# Substitutions in a minibinder against an ABM domain-containing protein

An isoleucine on one of the target's strands is the landmark of this site, where the first and second helices of a 66-residue minibinder meet the same side chain. The target is an ABM domain-containing protein from leotiomyceta, and the sequence shown may be a single domain of it.

Target sequence: MGYVQRDAEGFVIGLEVPEDEFCVYGTIHAYPEHADALEAVYAQTNQLAKSEPGTLQYCISRDPDDATLFHMFEQYAGRAAFEQHNAQPIIQKLIQDQLFKGVKAVIVKPIPAPASAAR

Starting binder sequence: GKHVREAIRRTDELVREYQEGRSSAAYLSLNLFPHKRVVRIAREEGDFENAAELKAKIEAAERLIQ

Backbone model:
């Protein structure tokens, strides 16, 4: 039923994404010794996402009070776009580098436009 | 406990989908990362046998997509 499986602390331990448009909201929890490196990666991916056709929204921010906490919202045209984003070399390297201990997230679909608005 | 056995099953499923051409290397790679957290949790709980099994499956999957 849900797109995300979570542990007792709420960290993602499994995910599946919809085939059609969806959003991701959440937090990325960096290891303290890697938080600056993680910020540098996200500075680059925030820019690169602007040129990805199926990445409709992408903004990663660092929490102003907790230097190890990052906030994310992302929106993709569907699973194919999500896979294309994750195939980017910088994203693949990020996944391999293990700069964060985990992610807390929801995957949700945009609320559809009302039928009356289509007239 | 329960999470580590589920992550083992899920990892096998993800690898199968990849090998059968139903998903990309990028999708498999992304899904392996949360399973690494499950390995750590299982070790903290003393479930060393299942933690070692999951770790080995993750490593094999990573070699597969290199």

That isoleucine is target I13. Binder helix 2 supplies most of the starting interface, running from the target's helical residues around F82, past I95 and F100, to I13 and an acidic loop bearing D7 and E9. All structures and changes in binding described here come from computation, and none from measurement. Each variant is made from the running best, initially the starting design, and compared with it.

## R37->F

Binder R37, on helix 2, forms salt bridges with target D7 and E9 and rests against F11. Substituting phenylalanine is predicted to be deleterious, so arginine stays. The model cannot place this variant reliably on the target. A neutral ring has no way to pair with the loop's carboxylates, which probably accounts for the loss.

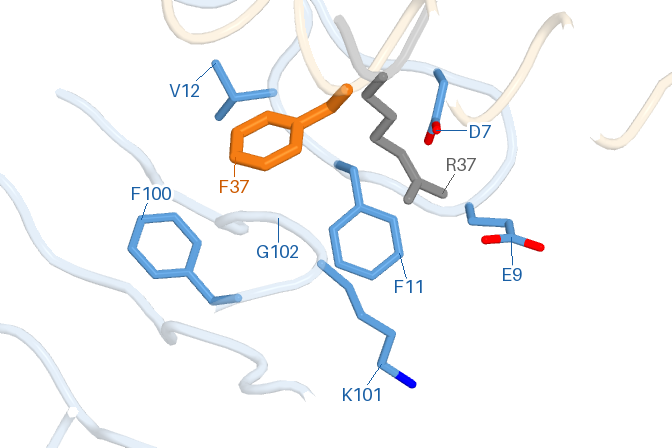
R37->F, with the old side chain in gray, the new one in orange and target residues, including D7, E9 and F11, in blue. Throughout, dashed lines are the polar contacts of just the one model drawn; the description keeps to bonds found in a majority of the models.

## F33->L

Binder F33, a turn earlier on helix 2, lies against target F100. With leucine here, predicted binding is improved, and the variant becomes the running best. L33 touches target I95 as well as F100, and neighboring binder P34 gains a contact with target G14. The benefit plausibly comes from covering more of this hydrophobic patch.

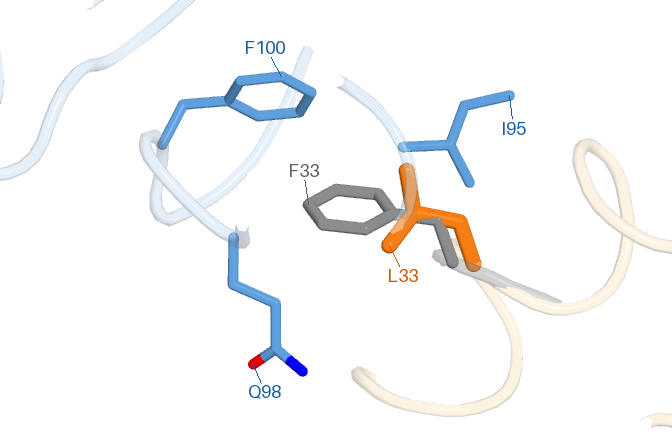
F33->L beside target I95, Q98 and F100.

## V38->F

Binder V38 sits on helix 2 against target I13. The phenylalanine variant ranks far lower and is set aside. No dependable bound structure emerges, so the cause has to be inferred: the space over I13 may fit a compact valine but leave too little room for a ring.

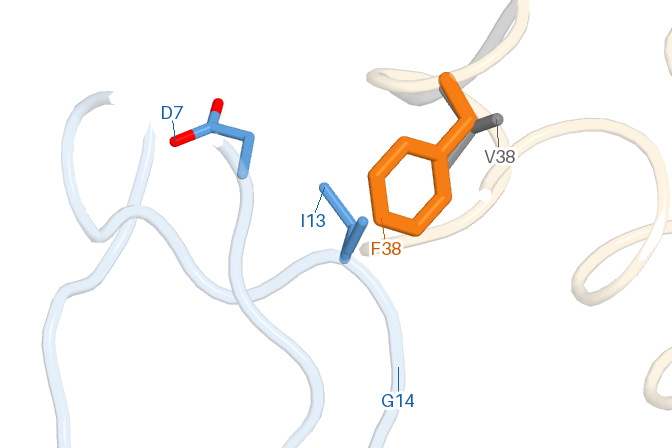
V38->F, with the variant overlaid on the earlier design's pose, near target D7, I13 and G14.

## S29->R

Binder S29, on helix 2, hydrogen-bonds to target Q92. Arginine in its place makes the design less likely to bind, by the model, and serine is retained. R29 still bonds to Q92 and adds packing against both Q92 and target Q96, so the contacts do not explain the decline. One possibility is that immobilizing a long, flexible side chain costs more than the added packing returns.

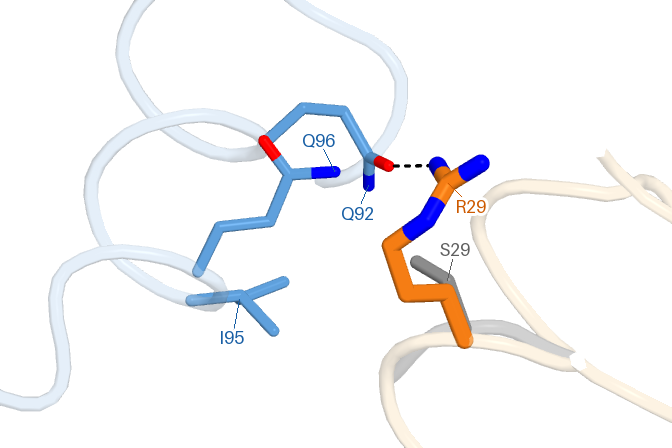
S29->R with target Q92, I95 and Q96.

## E6->Q

Binder E6, on helix 1, only grazes target Q5. Changing it to glutamine is predicted to be neutral, and the running best keeps E6. Binder Q6 makes no lasting contact with the target, which suggests that removing the negative charge achieves little by itself.

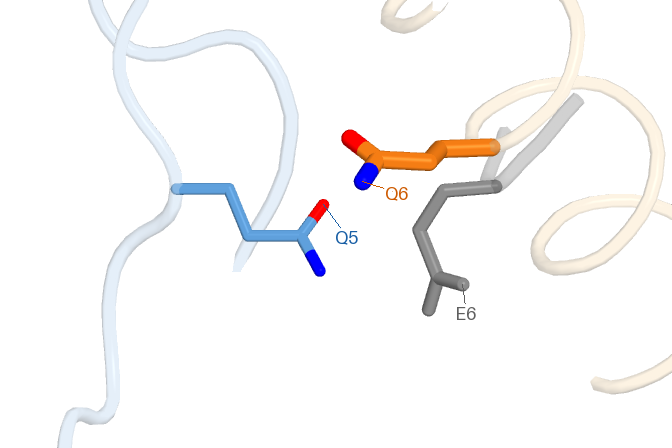
E6->Q next to target Q5.

## E6->R

The same binder glutamate, at the fringe of target Q5, now becomes arginine. This substitution is predicted to stabilize the complex and is carried forward alongside L33. R6 lies against Q5 and hydrogen-bonds to the backbone of target I13. Since glutamine removes the charge without benefit, the likely advantage is arginine's reach, which brings a hydrogen-bond donor to the target's strand.

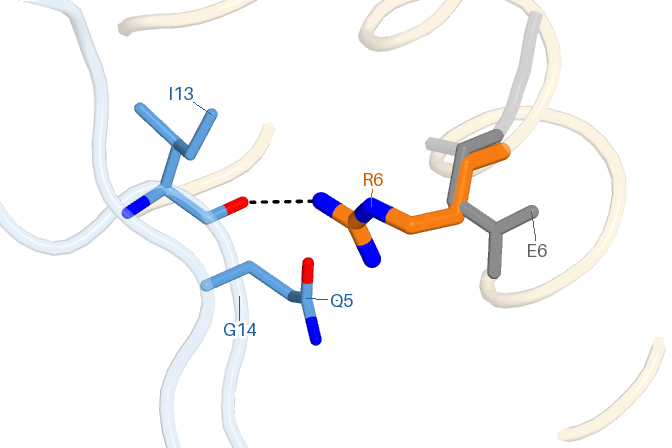
E6->R with target Q5, I13 and G14.

## A26->L

Binder A26, near the start of helix 2, nestles against target N86 and A87. Leucine at this position is predicted to be strongly deleterious and is not kept. The model finds no convincing arrangement for the complex. Alanine lets helices approach closely, and a larger side chain probably wedges these two apart.

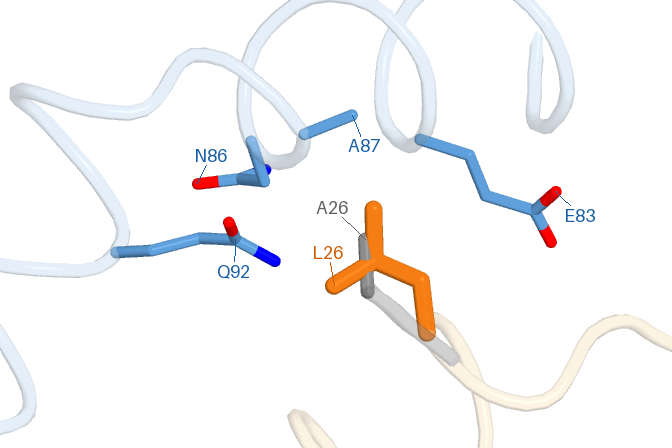
A26->L among target E83, N86, A87 and Q92.

## E45->N

Binder E45 lies farther along helix 2 and has no persistent partner on the target. With asparagine there, predicted binding is essentially unchanged, and the running best stands. N45 is equally unengaged, as might be expected outside the interface. Binder R37 loses its packing against target I13, apparently at little cost.

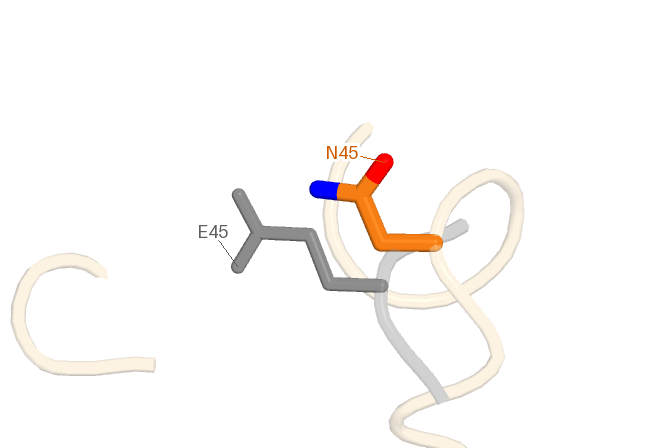
E45->N, with no target residue near enough to be drawn.

## R10->A

Binder R10 extends from helix 1 to hydrogen-bond with the backbone of target L15. Trimming it to alanine reduces predicted binding, so arginine remains. A10 has no stable contact with the target. The likely cost is the lost bond to the L15 backbone, which a methyl group cannot supply.

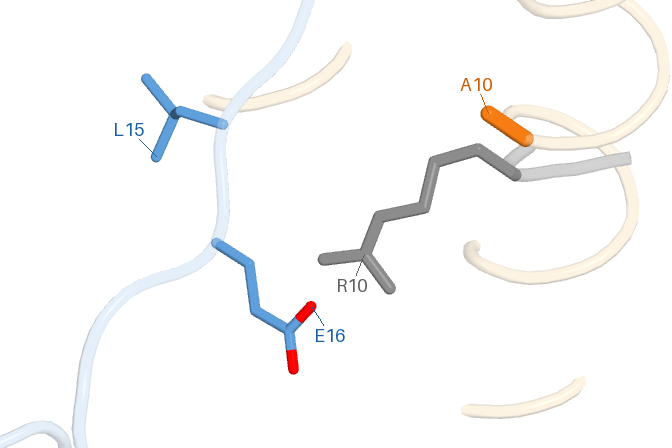
R10->A opposite target L15 and E16.

## L30->N

Binder L30, on helix 2, is tucked against target F82, N86 and I95. The asparagine variant is far less likely to bind, by the model, and is dropped. Its placement on the target is too uncertain to read contacts from. Asparagine resembles leucine in outline but ends in a polar amide, which would probably shed water beside F82 and I95 without finding adequate partners.

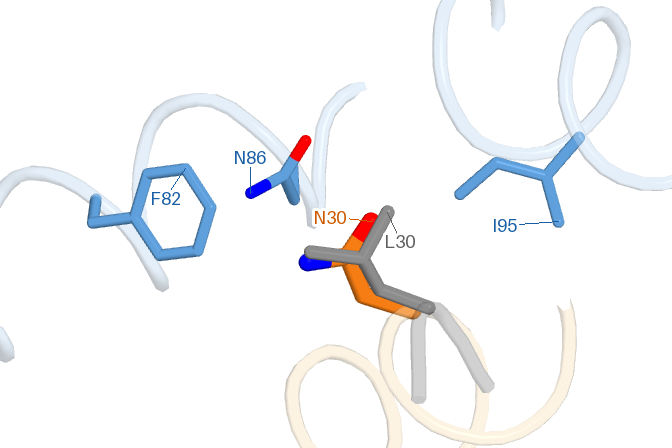
L30->N with target F82, N86 and I95.

## P34->F

Binder P34, within helix 2, contacts target V12, I13 and G14. Phenylalanine here is predicted to be beneficial and joins R6 and L33 in the running best. F34 keeps those contacts and extends to target L15 and V103. The ring probably fills hydrophobic space that proline leaves open, and restoring a backbone NH may also help the helix.

Nearby contacts shift too. Binder N31 trades its packing on target L15 for a hydrogen bond to that residue's backbone, while binder R10 loses its own bond there. Binder R6 gains a hydrogen bond to target Q5, and binder L30 no longer rests on target N86.

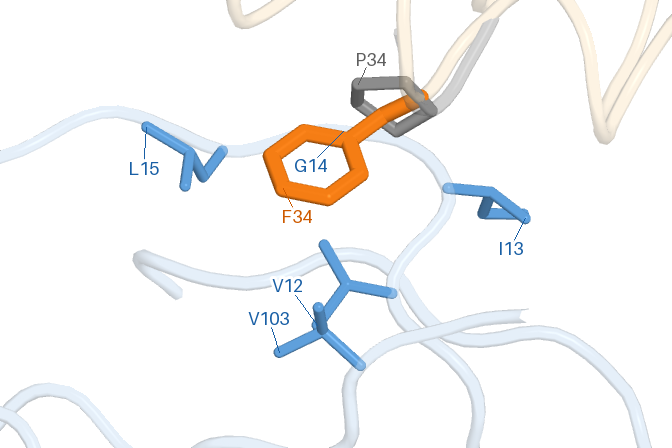
P34->F with target V12, I13, G14, L15 and V103.

## R10->Y

In the running best, binder R10 only brushes target L15 and E16. A tyrosine variant ranks about level and is not adopted. Y10 leans on L15 and hydrogen-bonds to its backbone. With binder N31 now bonded to that backbone, a further link from position 10 may be worth less than it was when alanine was tried.

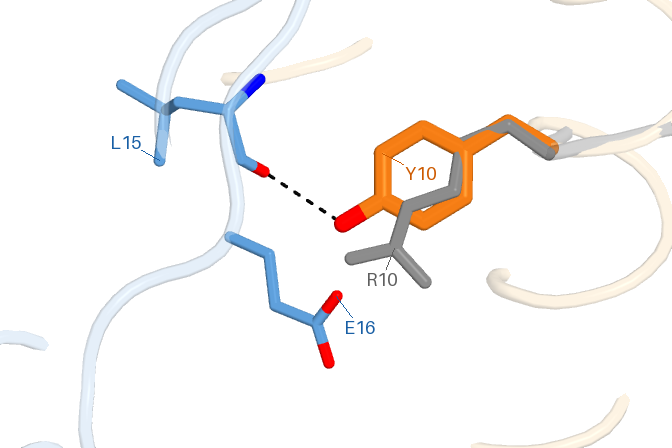
R10->Y beside target L15 and E16.

## L33->F

Binder L33, which touches target I95 and F100, is returned to the original phenylalanine. The reversal is predicted to be neutral, and leucine stays. F33 now reaches both I95 and F100, although binder L30 loses its contact with I95. In the starting design the ring reaches only F100, so leucine's earlier advantage seems to depend on the surrounding residues, perhaps on the proline then at position 34.

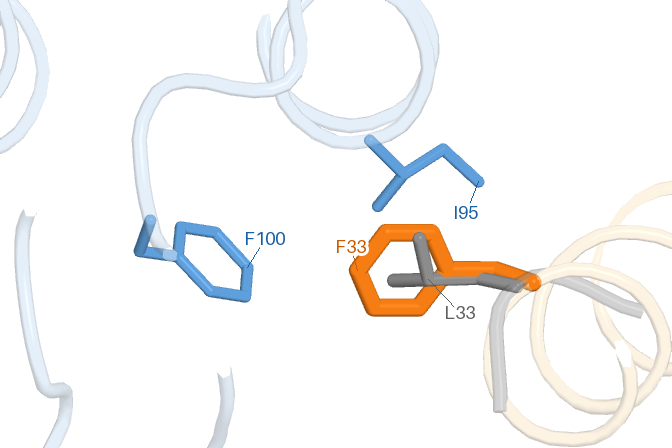
L33->F against target I95 and F100.

## H35->Q

Binder H35, on helix 2, makes only glancing contact with target I13 and G14. Replacing it with glutamine is predicted to destabilize the complex, so histidine is kept. Q35 just skims I13, and the larger changes lie elsewhere. Binder R6 loses its hydrogen bond and packing with target Q5, and a salt bridge present in the running best, from binder E17 to target R79, disappears.

Binder R10 gains a bond to the target's L15 backbone, plus packing and a salt bridge with target E16. H35 may help set how helix 1 lies on the target, but its own contacts explain little.

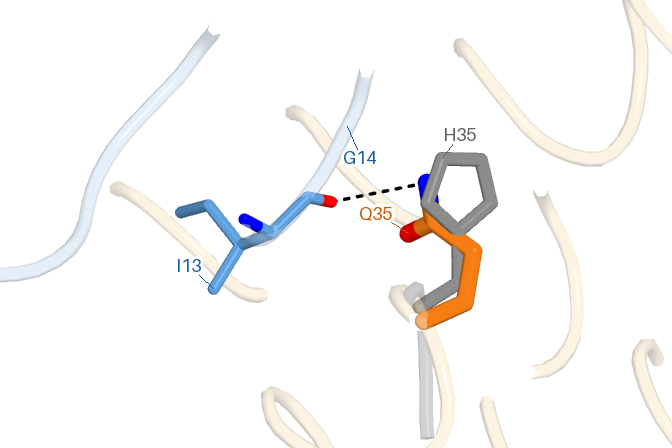
H35->Q near target I13 and G14.

## S23->D

Binder S23, in the loop before helix 2, is marginally in touch with target R79 and E83. The aspartate variant ranks lower and is left behind. D23 forms a salt bridge with R79 but also brings its negative charge close to E83. Binder E17 loses its bridge to R79 and binder S24 its backbone hydrogen bond to E83, while binder R10 gains packing and a salt bridge with target E16. Repulsion and the displaced interactions probably outweigh the new ion pairs.

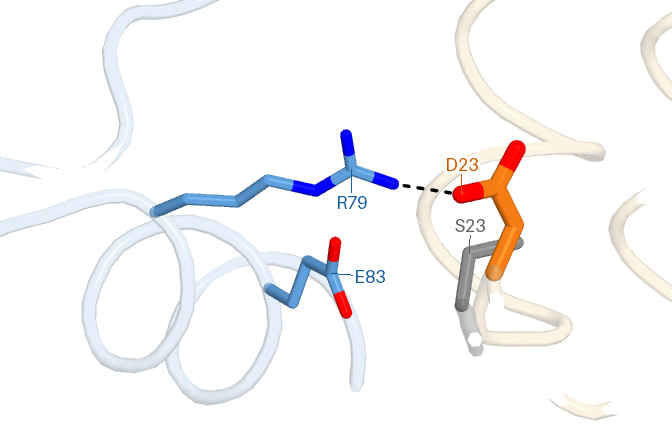
S23->D with target R79 and E83.

## L33->Y

Binder L33, still against target I95 and F100, is changed to tyrosine. Predicted binding is about the same, and the running best retains leucine. Y33 covers the same target residues, and its hydroxyl adds no evident bond. Reaching both I95 and F100 appears to matter more than whether the side chain is aliphatic or aromatic.

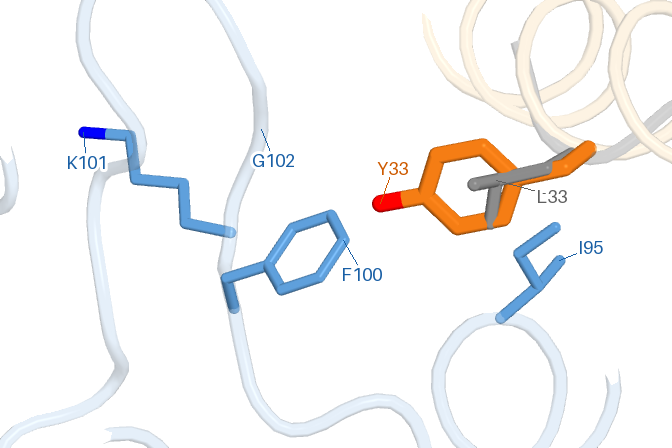
L33->Y with target I95, F100, K101 and G102.

## N31->W

Binder N31, on helix 2, hydrogen-bonds to the backbone of target L15. With tryptophan, predicted binding is sharply reduced, and asparagine is retained. W31 also bonds to that backbone and spreads over target G14, L15 and E16, while binder R10 gains a salt bridge with E16. However, binder R6 loses its bond and packing with target Q5, and binder E17 its bridge to target R79. The bulky indole may displace helix 1, though the contacts alone do not account for so large a drop.

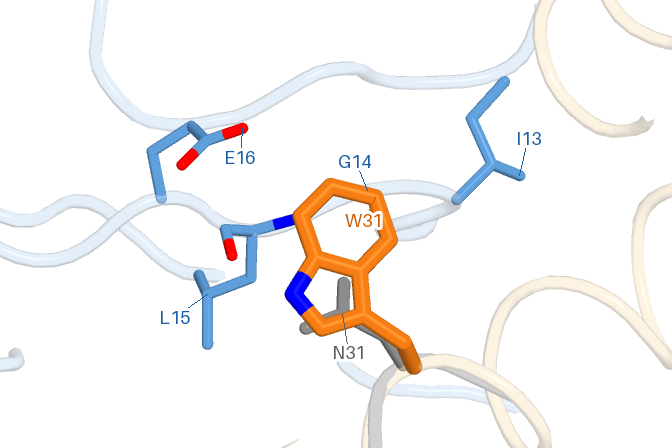
N31->W along target I13, G14, L15 and E16.

## The design with E6->R, F33->L and P34->F

The best design overall carries these three substitutions. It ranks far higher than the starting design, and its interface is predicted with confidence.

Final binder sequence: GKHVRRAIRRTDELVREYQEGRSSAAYLSLNLLFHKRVVRIAREEGDFENAAELKAKIEAAERLIQ

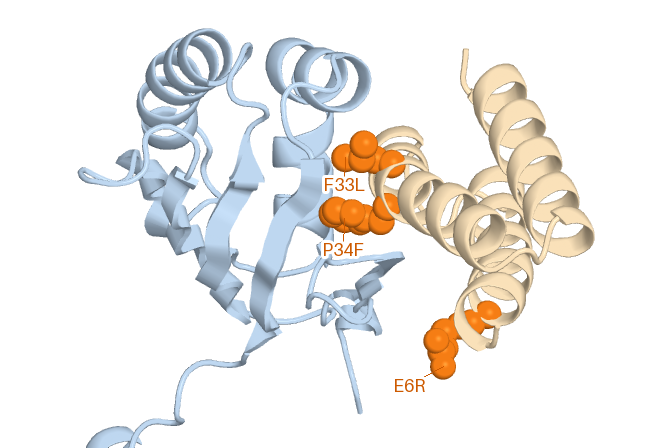
The whole final complex, with the target in pale blue, the binder in pale orange and the side chains that differ from the start as orange spheres.

## What this target wants from a binder

The predictions favor a helix with a hydrophobic center. That means leucine at binder position 30 against target F82 and I95, and phenylalanine at 34 reaching from target V12 to L15 and V103. Binder position 33 should span target I95 and F100, and in the final background leucine, phenylalanine and tyrosine serve about equally. Compact residues are preferred on either side: binder A26 against target N86 and A87, and binder V38 over target I13.

Around that center, the model favors well-matched polar groups. Binder R37 pairs with target D7 and E9, binder R6 reaches the strand at target Q5, binder S29 bonds to target Q92, and binder N31 bonds to the target's L15 backbone. Binder E17, S24 and Y27 engage the region around target R79 and E83, though no substitution tests them directly.

The predictions argue against bulk at binder positions 26, 31 and 38, a polar amide at 30, loss of the positive charge at 37, and an acid at 23 beside target E83. They also prefer serine to arginine at 29, histidine to glutamine at 35, and, at least with proline at 34, arginine to alanine at 10. A new local contact is best judged together with the contacts it displaces elsewhere in the interface.